The target is an RNA-binding S4 domain-containing protein from Sphingomonas.

Target sequence: MADSMRLDKFLWFARIVKTRSFAQAMAEQGHLRIDGRPIDRAAAPVRIGNILTFATHRGEVRTIRIEALPVRRGPPTEASACFQDLTPGN

Starting antibody Fv, with heavy chain (HC) and light chain (LC) each numbered sequentially: VH: EVQLVESGGGLVQPGGSLRLSCAASGFTFSDYSMHWVRQAPGKGLEWVARISTSKGTTRYADSVKGRFTISADTSKNTAYLQMNSLRAEDTAVYYCARTLGKIRVRGDFFAYWGQGTLVTVSS VL: DIQMTQSPSSLSASVGDRVTITCRASQDIEERFVQFLAWYQQKPGKAPKLLIYWGWILQSGVPSRFSGSGSGTDFTLTISSLQPEDFATYYCQQFKSYPLTFGQGTKVEIK

Here is the predicted structure of the unmutated complex.
């Protein structure tokens, strides 16, 4: 059984965003969905298998599936192993 | 500031030809796809054609295939629509449009539009 | 081809009203929780203006009273409190597959 972690920590640890404060802002501005559901809380729980959909500042959308819950903001190779990019049309 | 300026519209008889131009400025032209979208008087929007400015690959609506050719000249930051064998139903305002995101990112929706150029096909 | 059908074709509403416009695709335009739908506003004599993309993402500079929702084949544009400047025609557009197609438009008139 997979444990959960905070959305904002996942975004930061998995290097989806560069800072913890930006992770919190992204989650709270309504620019992200978990399994298609809108989220407005940085502390929302995420689990392995969840699909995150979010807008980037350049007007792109990304979709990722969580593959592992990181315990730290590690090197890029460790971070990239925590999710699979499912963004359509690449 | 992104700007798109269409030109080349006018009155033409059925069977005639026109070439539309879309002069682009304020962005790196080769990074984006360019599109033509038209709107007949009092009607809705109809997508016409697309070009990848870096690769030159094209797509067309069925209503214009074989008659219209989209092209781009990156040295002039200009896209073109060559319209041949014009018909009355081609009468419309023609907009050039640029996508929000760059070519390599999927997303053919249009953040930037020119003011349009009117093409009237009438005897 | 994916056909886009808007409803209603036109409506009249008062300033301050909540307005909803629907858009139905003839085929599923969602993939992996991503909606291949955009909304535009067009005022007479002007080019269309992008309001919403990817189904629910608000374009920069667009007032927060505009929002998009829906999934699969059924989508909604909502104006939470109609303002006088919102008099316009609204179009949805799918961009999942070529040819790119637009809804027929919904004209919003202010009483």
């Amino acid at each position: 059984m997979a444990d959960s972690m905070r959305l904002d920590k996942f975004l930061w640890f998995a290097r989806i965003v560069k800072t913890r404060s930006f992770a919190q802002a992204m989650a709270e501005q309504g620019h992200l969905r978990i399994d298609g559901r809108p989220i407005d809380r940085a502390a929302a729980p995420v689990r392995i298998g969840n699909i995150l959909t979010f807008a980037t500042h350049r007007g792109e959308v990304r979709t990722i599936r969580i593959e592992a819950l990181p315990v730290r903001r590690g090197p890029p190779t460790e971070a990239s192993a925590c999710f699979q990019d499912l963004t359509p049309g690449n | 500031e992104v700007q798109l300026v269409e030109s080349g519209g006018g009155l033409v008889q059925p069977g005639g030809s026109l070439r539309l131009s879309c002069a682009a400025s304020g962005f790196t032209f080769s990074d984006y796809s360019m599109h033509w979208v038209r709107q007949a008087p009092g009607k809705g929007l109809e997508w016409v054609a697309r070009i990848s400015t870096s690769k030159g690959t094209t797509r067309y609506a069925d209503s214009v295939k074989g008659r219209f050719t989209i092209s781009a000249d990156t040295s002039k930051n200009t896209a073109y629509l060559q319209m041949n064998s014009l018909r009355a139903e081609d009468t419309a305002v023609y907009y050039c449009a640029r996508t929000l995101g760059k070519i390599r990112v999927r997303g053919d929706f249009f953040a930037y539009w020119g003011q349009g150029t009117l093409v009237t096909v009438s005897s | 081809d994916i056909q886009m059908t808007q409803s209603p074709s036109s409506l009249s509403a008062s300033v301050g009203d909540r307005v909803t416009i629907t858009c139905r695709a003839s085929q599923d335009i969602e993939e992996r929780f991503v909606q291949f739908l955009a909304w535009y506003q067009q005022k007479p004599g002007k080019a269309p203006k992008l309001l919403i993309y990817w189904g629910w993402i608000l374009q920069s500079g667009v007032p927060s009273r505009f929002s998009g929702s829906g999934s699969g084949t059924d989508f909604t544009l909502t104006i939470s409190s109609l303002q006088p400047e919102d008099f316009a025609t609204y179009y949805c557009q799918q961009f999942k597959s070529y040819p790119l197609t637009f809804g027929q438009g919904t004209k919003v008139e202010i009483k």

All structures and effects on binding described here came from computational prediction, not from laboratory experiments.

## Candidate 1: LC E31Q and V34S

LC E31Q and V34S, both in CDR-L1, together ranked far worse than the starting design, which remained the reference. Glu31 had rested against target Pro88, and Val34 against target Val61 and Pro88. The candidate could not be placed reliably on the target. Serine may have been too small and polar for that hydrophobic patch, though the mutations were not tested separately.

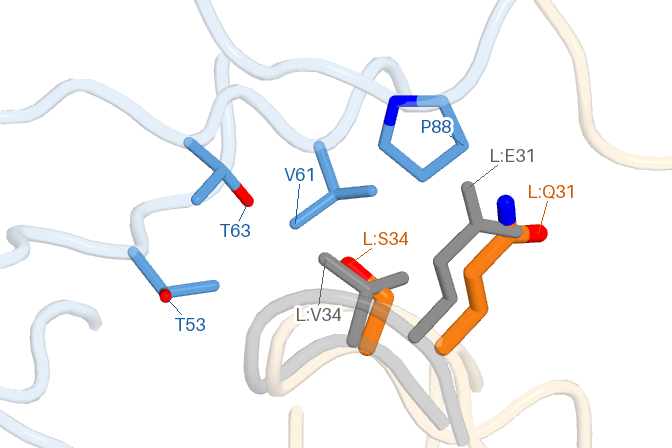
LC V34S and E31Q near target Thr53, Val61, Thr63 and Pro88, with old side chains in gray, new ones in orange and target residues in blue. Here and below, any dashes link polar atoms that lie close in one sampled model; the text counts only contacts that most of the models share.

## Candidate 2: LC R32H and Y53F

Pairing LC R32H in CDR-L1 with framework mutation LC Y53F left the ranking about the same, and neither was kept. His32 still touched target Leu86 but lacked arginine's hydrogen bond to its backbone. Phe53 lay against target Gly59 as tyrosine had, suggesting that the ring was enough for this contact.

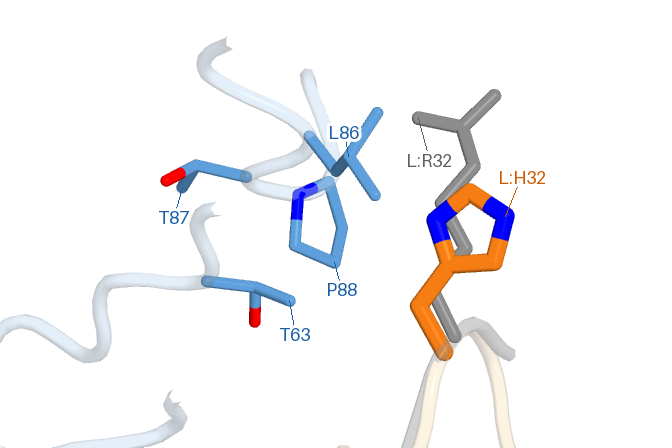
LC R32H with target Thr63, Leu86, Thr87 and Pro88.

## Candidate 3: HC R104I and LC V34S

With HC R104I in CDR-H3 and LC V34S, the design ranked far worse and was dropped. No dependable binding arrangement emerged. HC Arg104 had only grazed target Asn90, whereas LC Val34 had sat against target Val61 and Pro88. V34S was shared with candidate 1, making it the likelier cause, though it was never isolated.

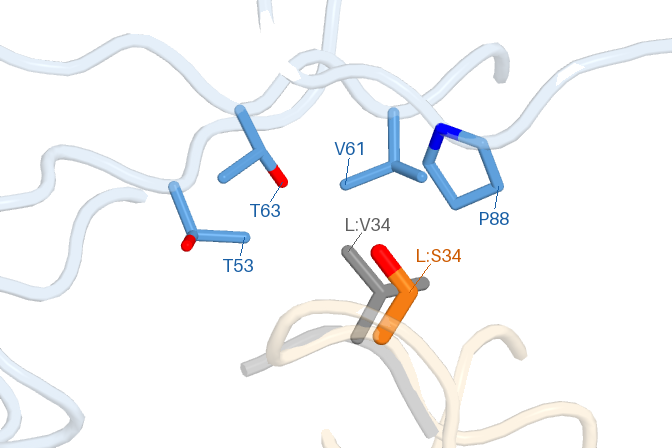
LC V34S with target Thr53, Val61, Thr63 and Pro88.

## Candidate 4: LC F33N

On its own, LC F33N in CDR-L1 ranked far worse than the reference. Phe33 had leaned on Ile51, in a target strand, and with asparagine the position of the antibody became uncertain. A short polar amide is a poor substitute for a phenyl ring beside isoleucine, so this hydrophobic contact was probably an anchor. Phenylalanine stayed.

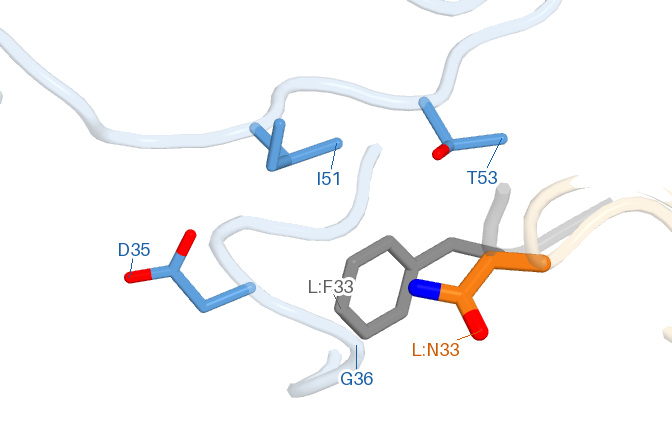
LC F33N with target Asp35, Gly36, Ile51 and Thr53.

## Candidate 5: LC E31I

LC E31I ranked better and became the new reference. Both the old and the new side chain touched Pro88, in a loop near the target's C-terminus, so the partner was unchanged. The difference plausibly lay in chemistry: proline's ring offers a nonpolar surface, which suits isoleucine better than a charged group that prefers water.

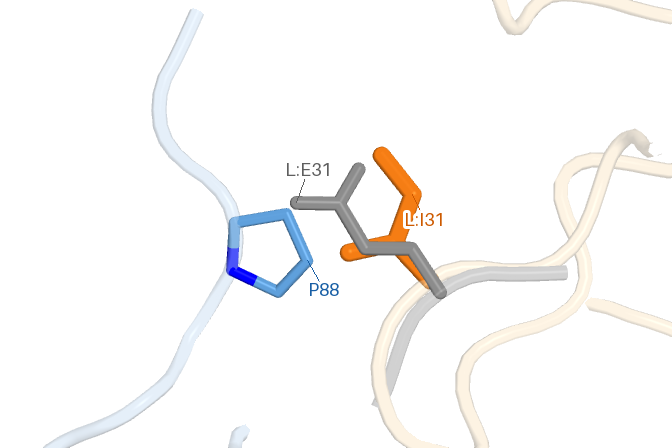
LC E31I beside target Pro88.

## Candidate 6: HC G101Y and LC R32D

The combination of HC G101Y in CDR-H3 and LC R32D ranked far worse and was set aside. Where HC Gly101 had brushed target Arg58, tyrosine hydrogen-bonded to the backbone of target Gly59 and Val61 and touched Gly59 and Glu60. LC Asp32, however, lost arginine's hydrogen bond to target Leu86 and made only glancing contacts.

LC Val34 gained target Thr63 but lost Val61, and LC Tyr53 gained a bond to the target Gly59 backbone. HC Leu100 left target Gly59, and LC Ile31 left target Pro88. The bulky ring or the new negative charge may have shifted the interface, costing more than the added bonds returned.

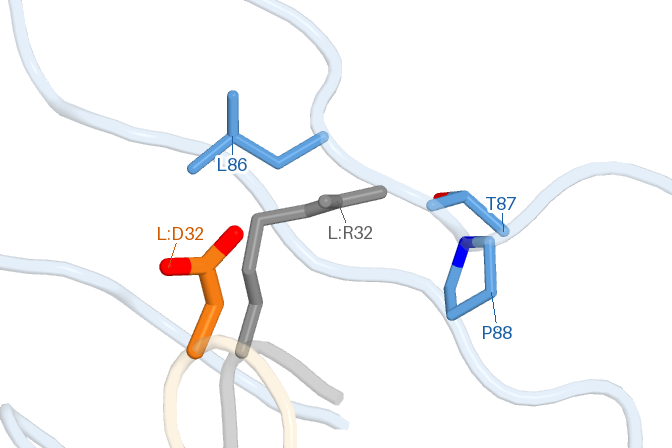
LC R32D with target Leu86, Thr87 and Pro88.

## Candidate 7: HC G101S and LC R32N

At the same positions, HC G101S and LC R32N ranked better, and both entered the reference. HC Ser101 went beyond glycine's faint contact, hydrogen-bonding to the backbone of target Arg58 and Gly59. LC Asn32 kept the bond to the target Leu86 backbone, nestled against that residue, and bonded through its own backbone to target Thr63, which LC Val34 now also touched. Small, neutral polar residues apparently suited these exposed backbone groups, although the credit could not be divided between them.

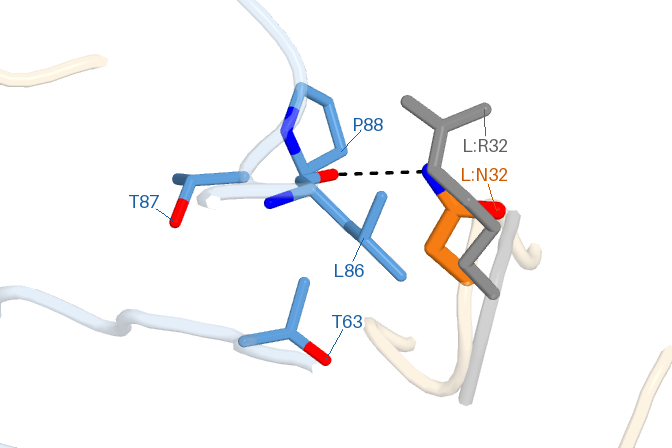
LC R32N with target Thr63, Leu86, Thr87 and Pro88.

## Candidate 8: LC W56I

The CDR-L2 mutation LC W56I ranked far worse, so tryptophan was retained. Trp56 had spread across target His31, Leu32, Arg33 and Thr53, and without it the predicted complex was unreliable. Isoleucine is also hydrophobic, so the site probably needed the breadth of the indole, whose flat face suits histidine and arginine neighbors.

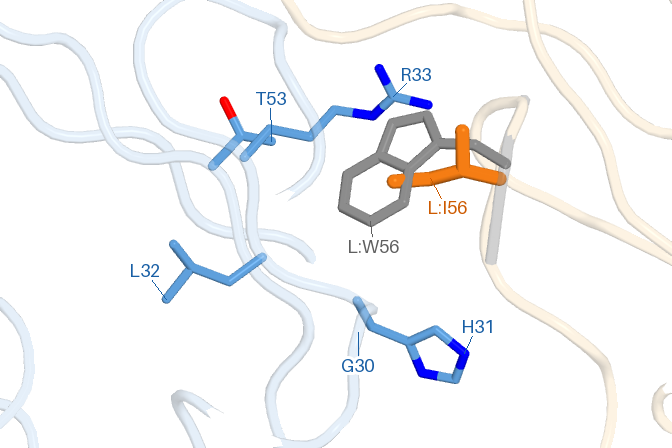
LC W56I with target Gly30, His31, Leu32, Arg33 and Thr53.

## Candidate 9: LC I31D and F33M

Introducing LC I31D with LC F33M gave a candidate that ranked worse and was not carried forward. Asp31 still met target Pro88 but put a charge back beside it. Phe33 had by now been touching target Asp35, Gly36 and Ile51, and methionine lost Gly36. LC Asn32 also stopped resting on target Leu86, and LC Val34 on target Thr63. Either mutation could have loosened the fit of CDR-L1.

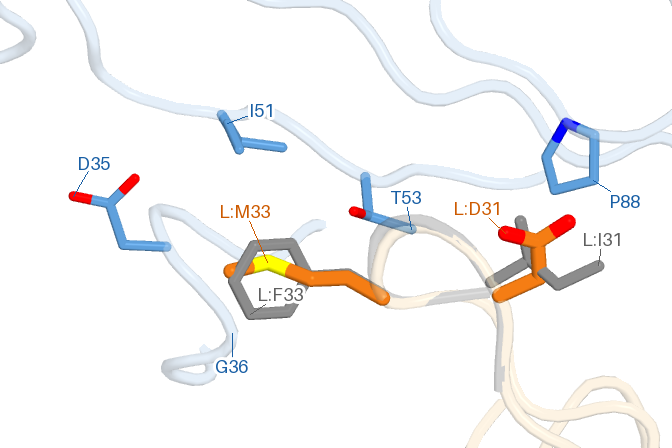
LC F33M and I31D with target Asp35, Gly36, Ile51, Thr53 and Pro88.

## Candidate 10: HC R106Y and LC Y53Q

HC R106Y in CDR-H3, made alongside LC Y53Q, ranked far worse, leaving the reference in place. HC Tyr106 settled against target Pro88 and Gly89, which arginine had only skimmed, while LC Gln53 kept little of the ring's contact with target Gly59. LC Ile31 lost target Pro88, and LC Asn32 lost its hydrogen bonds to target Thr63 and Leu86. The new tyrosine may have displaced CDR-L1, or the missing one may have removed a support.

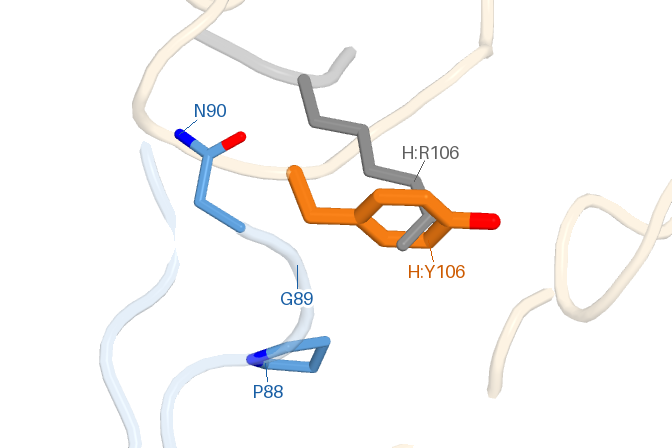
HC R106Y with target Pro88, Gly89 and Asn90.

## Candidate 11: HC T99V

The design ranked about the same with HC T99V, which was not adopted. Neither residue at this CDR-H3 position made lasting contact with the target. Valine is close to threonine in size and shape, so the swap probably disturbed little.

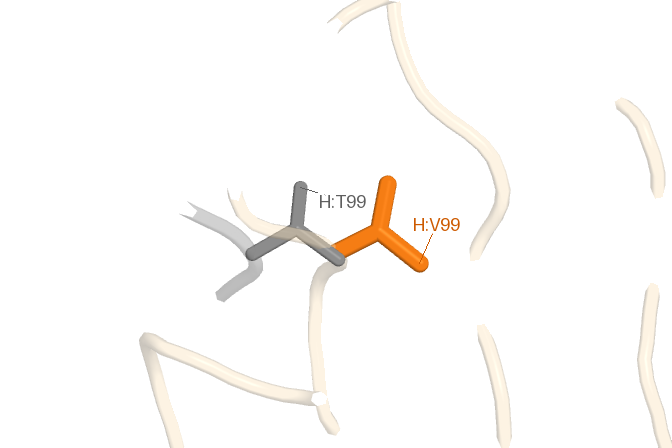
HC T99V, with no target residue close enough to be drawn.

## Candidate 12: LC Y53R

LC Y53R ranked worse, and the reference kept its tyrosine. The ring had lain against target Gly59, which arginine scarcely reached. Glycine has no side chain, leaving its backbone open to a flat partner. A preference for an aromatic here would also fit the earlier paired results with phenylalanine and glutamine.

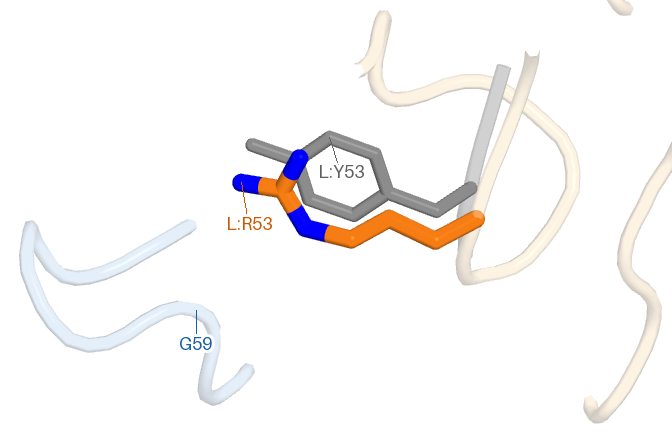
LC Y53R beside target Gly59.

## Candidate 13: HC L100S and R106N

Together, the CDR-H3 mutations HC L100S and R106N ranked far worse and were discarded. Leu100 had covered target Gly59, whereas serine only brushed target Arg58. Asn106 touched target Asn90 in place of arginine's light contacts with Pro88 and Gly89. Uncovering Gly59 was a plausible cost, but both candidates that replaced Arg106 had fared badly, so it may have mattered too.

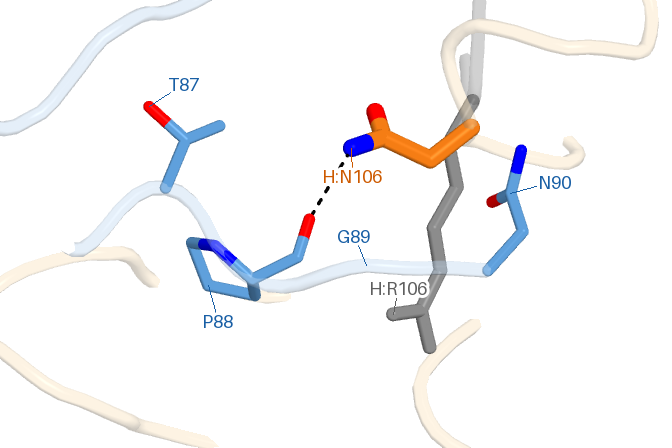
HC R106N with target Thr87, Pro88, Gly89 and Asn90.

## Candidate 14: HC V105T and LC L58N

A candidate carrying HC V105T in CDR-H3 and LC L58N in CDR-L2 ranked better and took over as the reference. HC Thr105 touched target Glu60 just as valine had, and LC position 58 had no stable target contact before or after. HC Arg106 drew closer to target Gly89. A hydroxyl may be more comfortable beside glutamate, but the contacts did not clearly explain the gain.

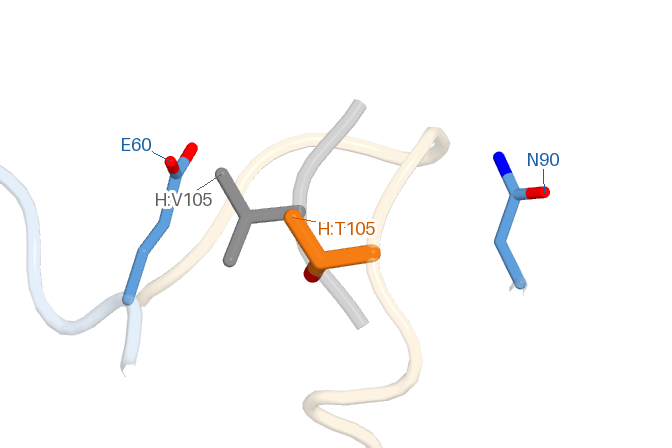
HC V105T with target Glu60 and Asn90.

## Candidate 15: LC Q35D and I57E

LC Q35D in CDR-L1 plus LC I57E in CDR-L2 ranked worse, and neither was retained. Asp35 gave up glutamine's slight contact with target Arg33. Glu57 kept isoleucine's contact with target Ala55 and added a hydrogen bond to target His31.

Elsewhere, HC Phe109 reached target Gly59, LC Tyr53 bonded to the target Thr56 backbone, and HC Lys102 moved away from the like-charged target Arg58. However, HC Thr105 lost target Glu60, and LC Trp56 lost target Leu32. The cost of partly shielding the new carboxylates from water may have outweighed the gains.

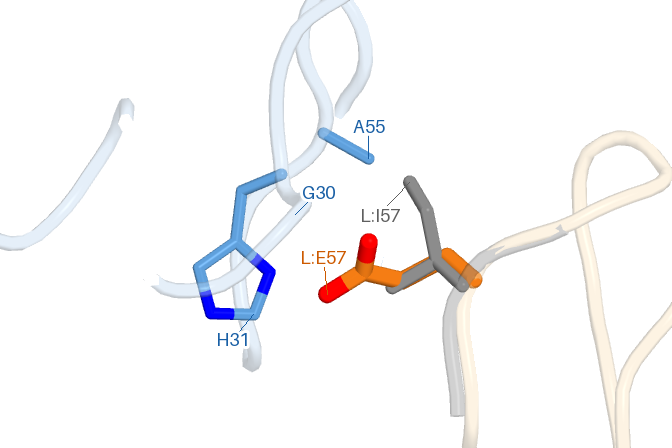
LC I57E with target Gly30, His31 and Ala55.

## Candidate 16: HC K102L

HC K102L in CDR-H3 made no real difference to the ranking, so lysine stayed. Lys102 had placed a positive charge near target Arg58, while leucine carried none and just grazed target Glu60. The apparent repulsion was probably mild, as it often is between flexible side chains in water.

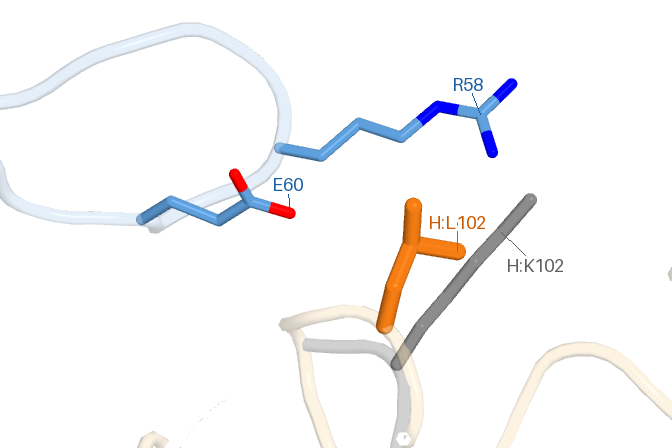
HC K102L with target Arg58 and Glu60.

## Candidate 17: LC I57F

With LC I57F alone, the design ranked better and became the reference. Isoleucine had touched only target Ala55, whereas phenylalanine extended over target His31, Ala55, Thr56 and His57. LC Tyr53 gained a hydrogen bond to the target Thr56 backbone, and LC Ser60 gained one to target His57.

HC Thr105 lost target Glu60, and LC Trp56 lost target Leu32. The glutamate candidate had shown these same losses and the same Tyr53 bond, which points to the ring's wider coverage as a likely advantage.

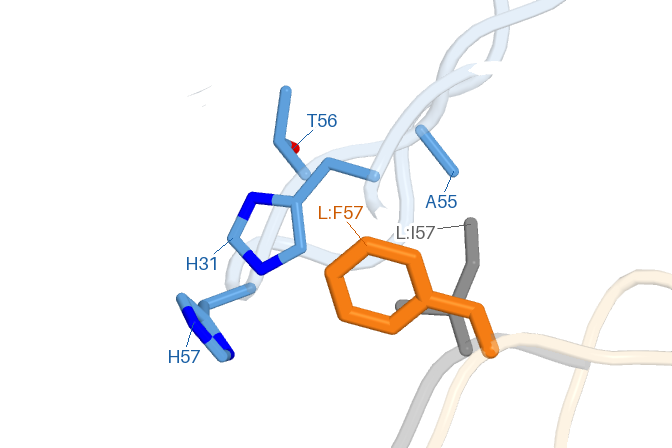
LC I57F with target His31, Ala55, Thr56 and His57.

## Candidate 18: HC S101T and LC F33Y

HC S101T with LC F33Y ranked about level with the reference and was not taken up. HC Ser101 by now simply rested against target Gly59, and threonine did likewise. LC Tyr33 matched phenylalanine's contacts with target Asp35, Gly36 and Ile51. The added methyl and hydroxyl seemed to be tolerated without finding new partners.

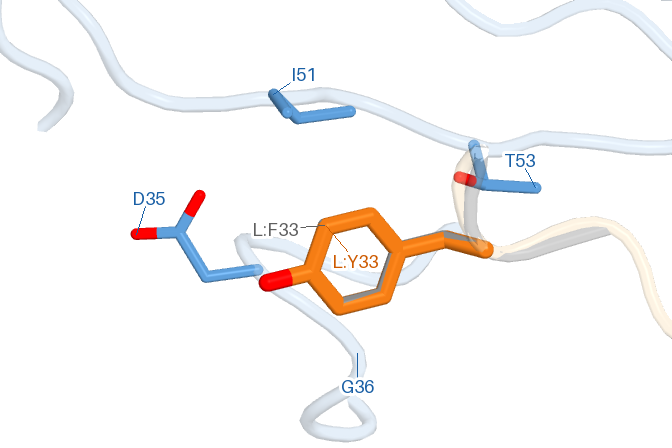
LC F33Y with target Asp35, Gly36, Ile51 and Thr53.

## What the predictions favored

Candidate 17 was the best overall and ranked far better than the starting design. It carried HC G101S and V105T with LC E31I, R32N, I57F and L58N, and its interface was predicted with confidence.

Final sequence: VH: EVQLVESGGGLVQPGGSLRLSCAASGFTFSDYSMHWVRQAPGKGLEWVARISTSKGTTRYADSVKGRFTISADTSKNTAYLQMNSLRAEDTAVYYCARTLSKIRTRGDFFAYWGQGTLVTVSS VL: DIQMTQSPSSLSASVGDRVTITCRASQDIEINFVQFLAWYQQKPGKAPKLLIYWGWFNQSGVPSRFSGSGSGTDFTLTISSLQPEDFATYYCQQFKSYPLTFGQGTKVEIK

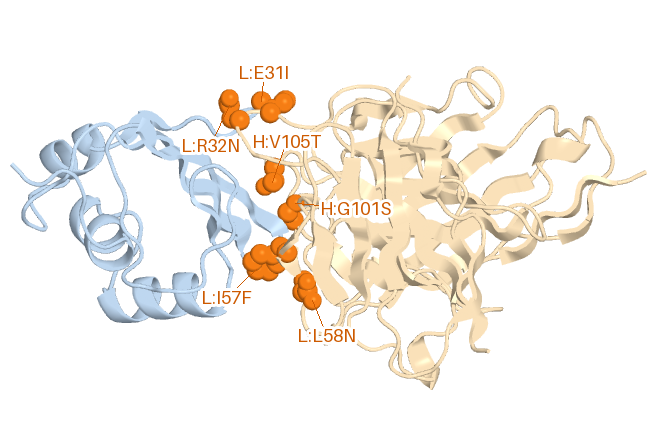
The whole final complex, with the target in pale blue, the binder in pale orange and side chains that differ from the start as orange spheres.

The predictions favored aromatic LC residues over the target's strands and adjoining loops: phenylalanine or tyrosine at 33 against target Ile51, tryptophan at 56 against target His31 and Arg33, and phenylalanine at 57 between target His31 and His57. Around target Gly59, they favored a ring at LC 53, accompanied by HC Leu100, HC Phe109 and a small hydroxyl-bearing residue at HC 101. LC Trp54 bonded to that glycine's backbone and touched target Val61.

Target Pro88 was best served by nonpolar neighbors, LC Ile31, Val34 and Phe36, with HC Arg106 alongside. At LC 32, the favored residue was a neutral asparagine hydrogen-bonded to target Thr63 and the Leu86 backbone.

The predictions disfavored replacing the aromatics at LC 33, 53 and 56 with nonaromatic residues. Paired mutations also cautioned against serine at LC 34 or HC 100, replacing HC Arg106, and adding acidic residues to CDR-L1 and CDR-L2. New hydrogen bonds did not ensure higher predicted affinity, particularly when established nonpolar contacts were lost along the way.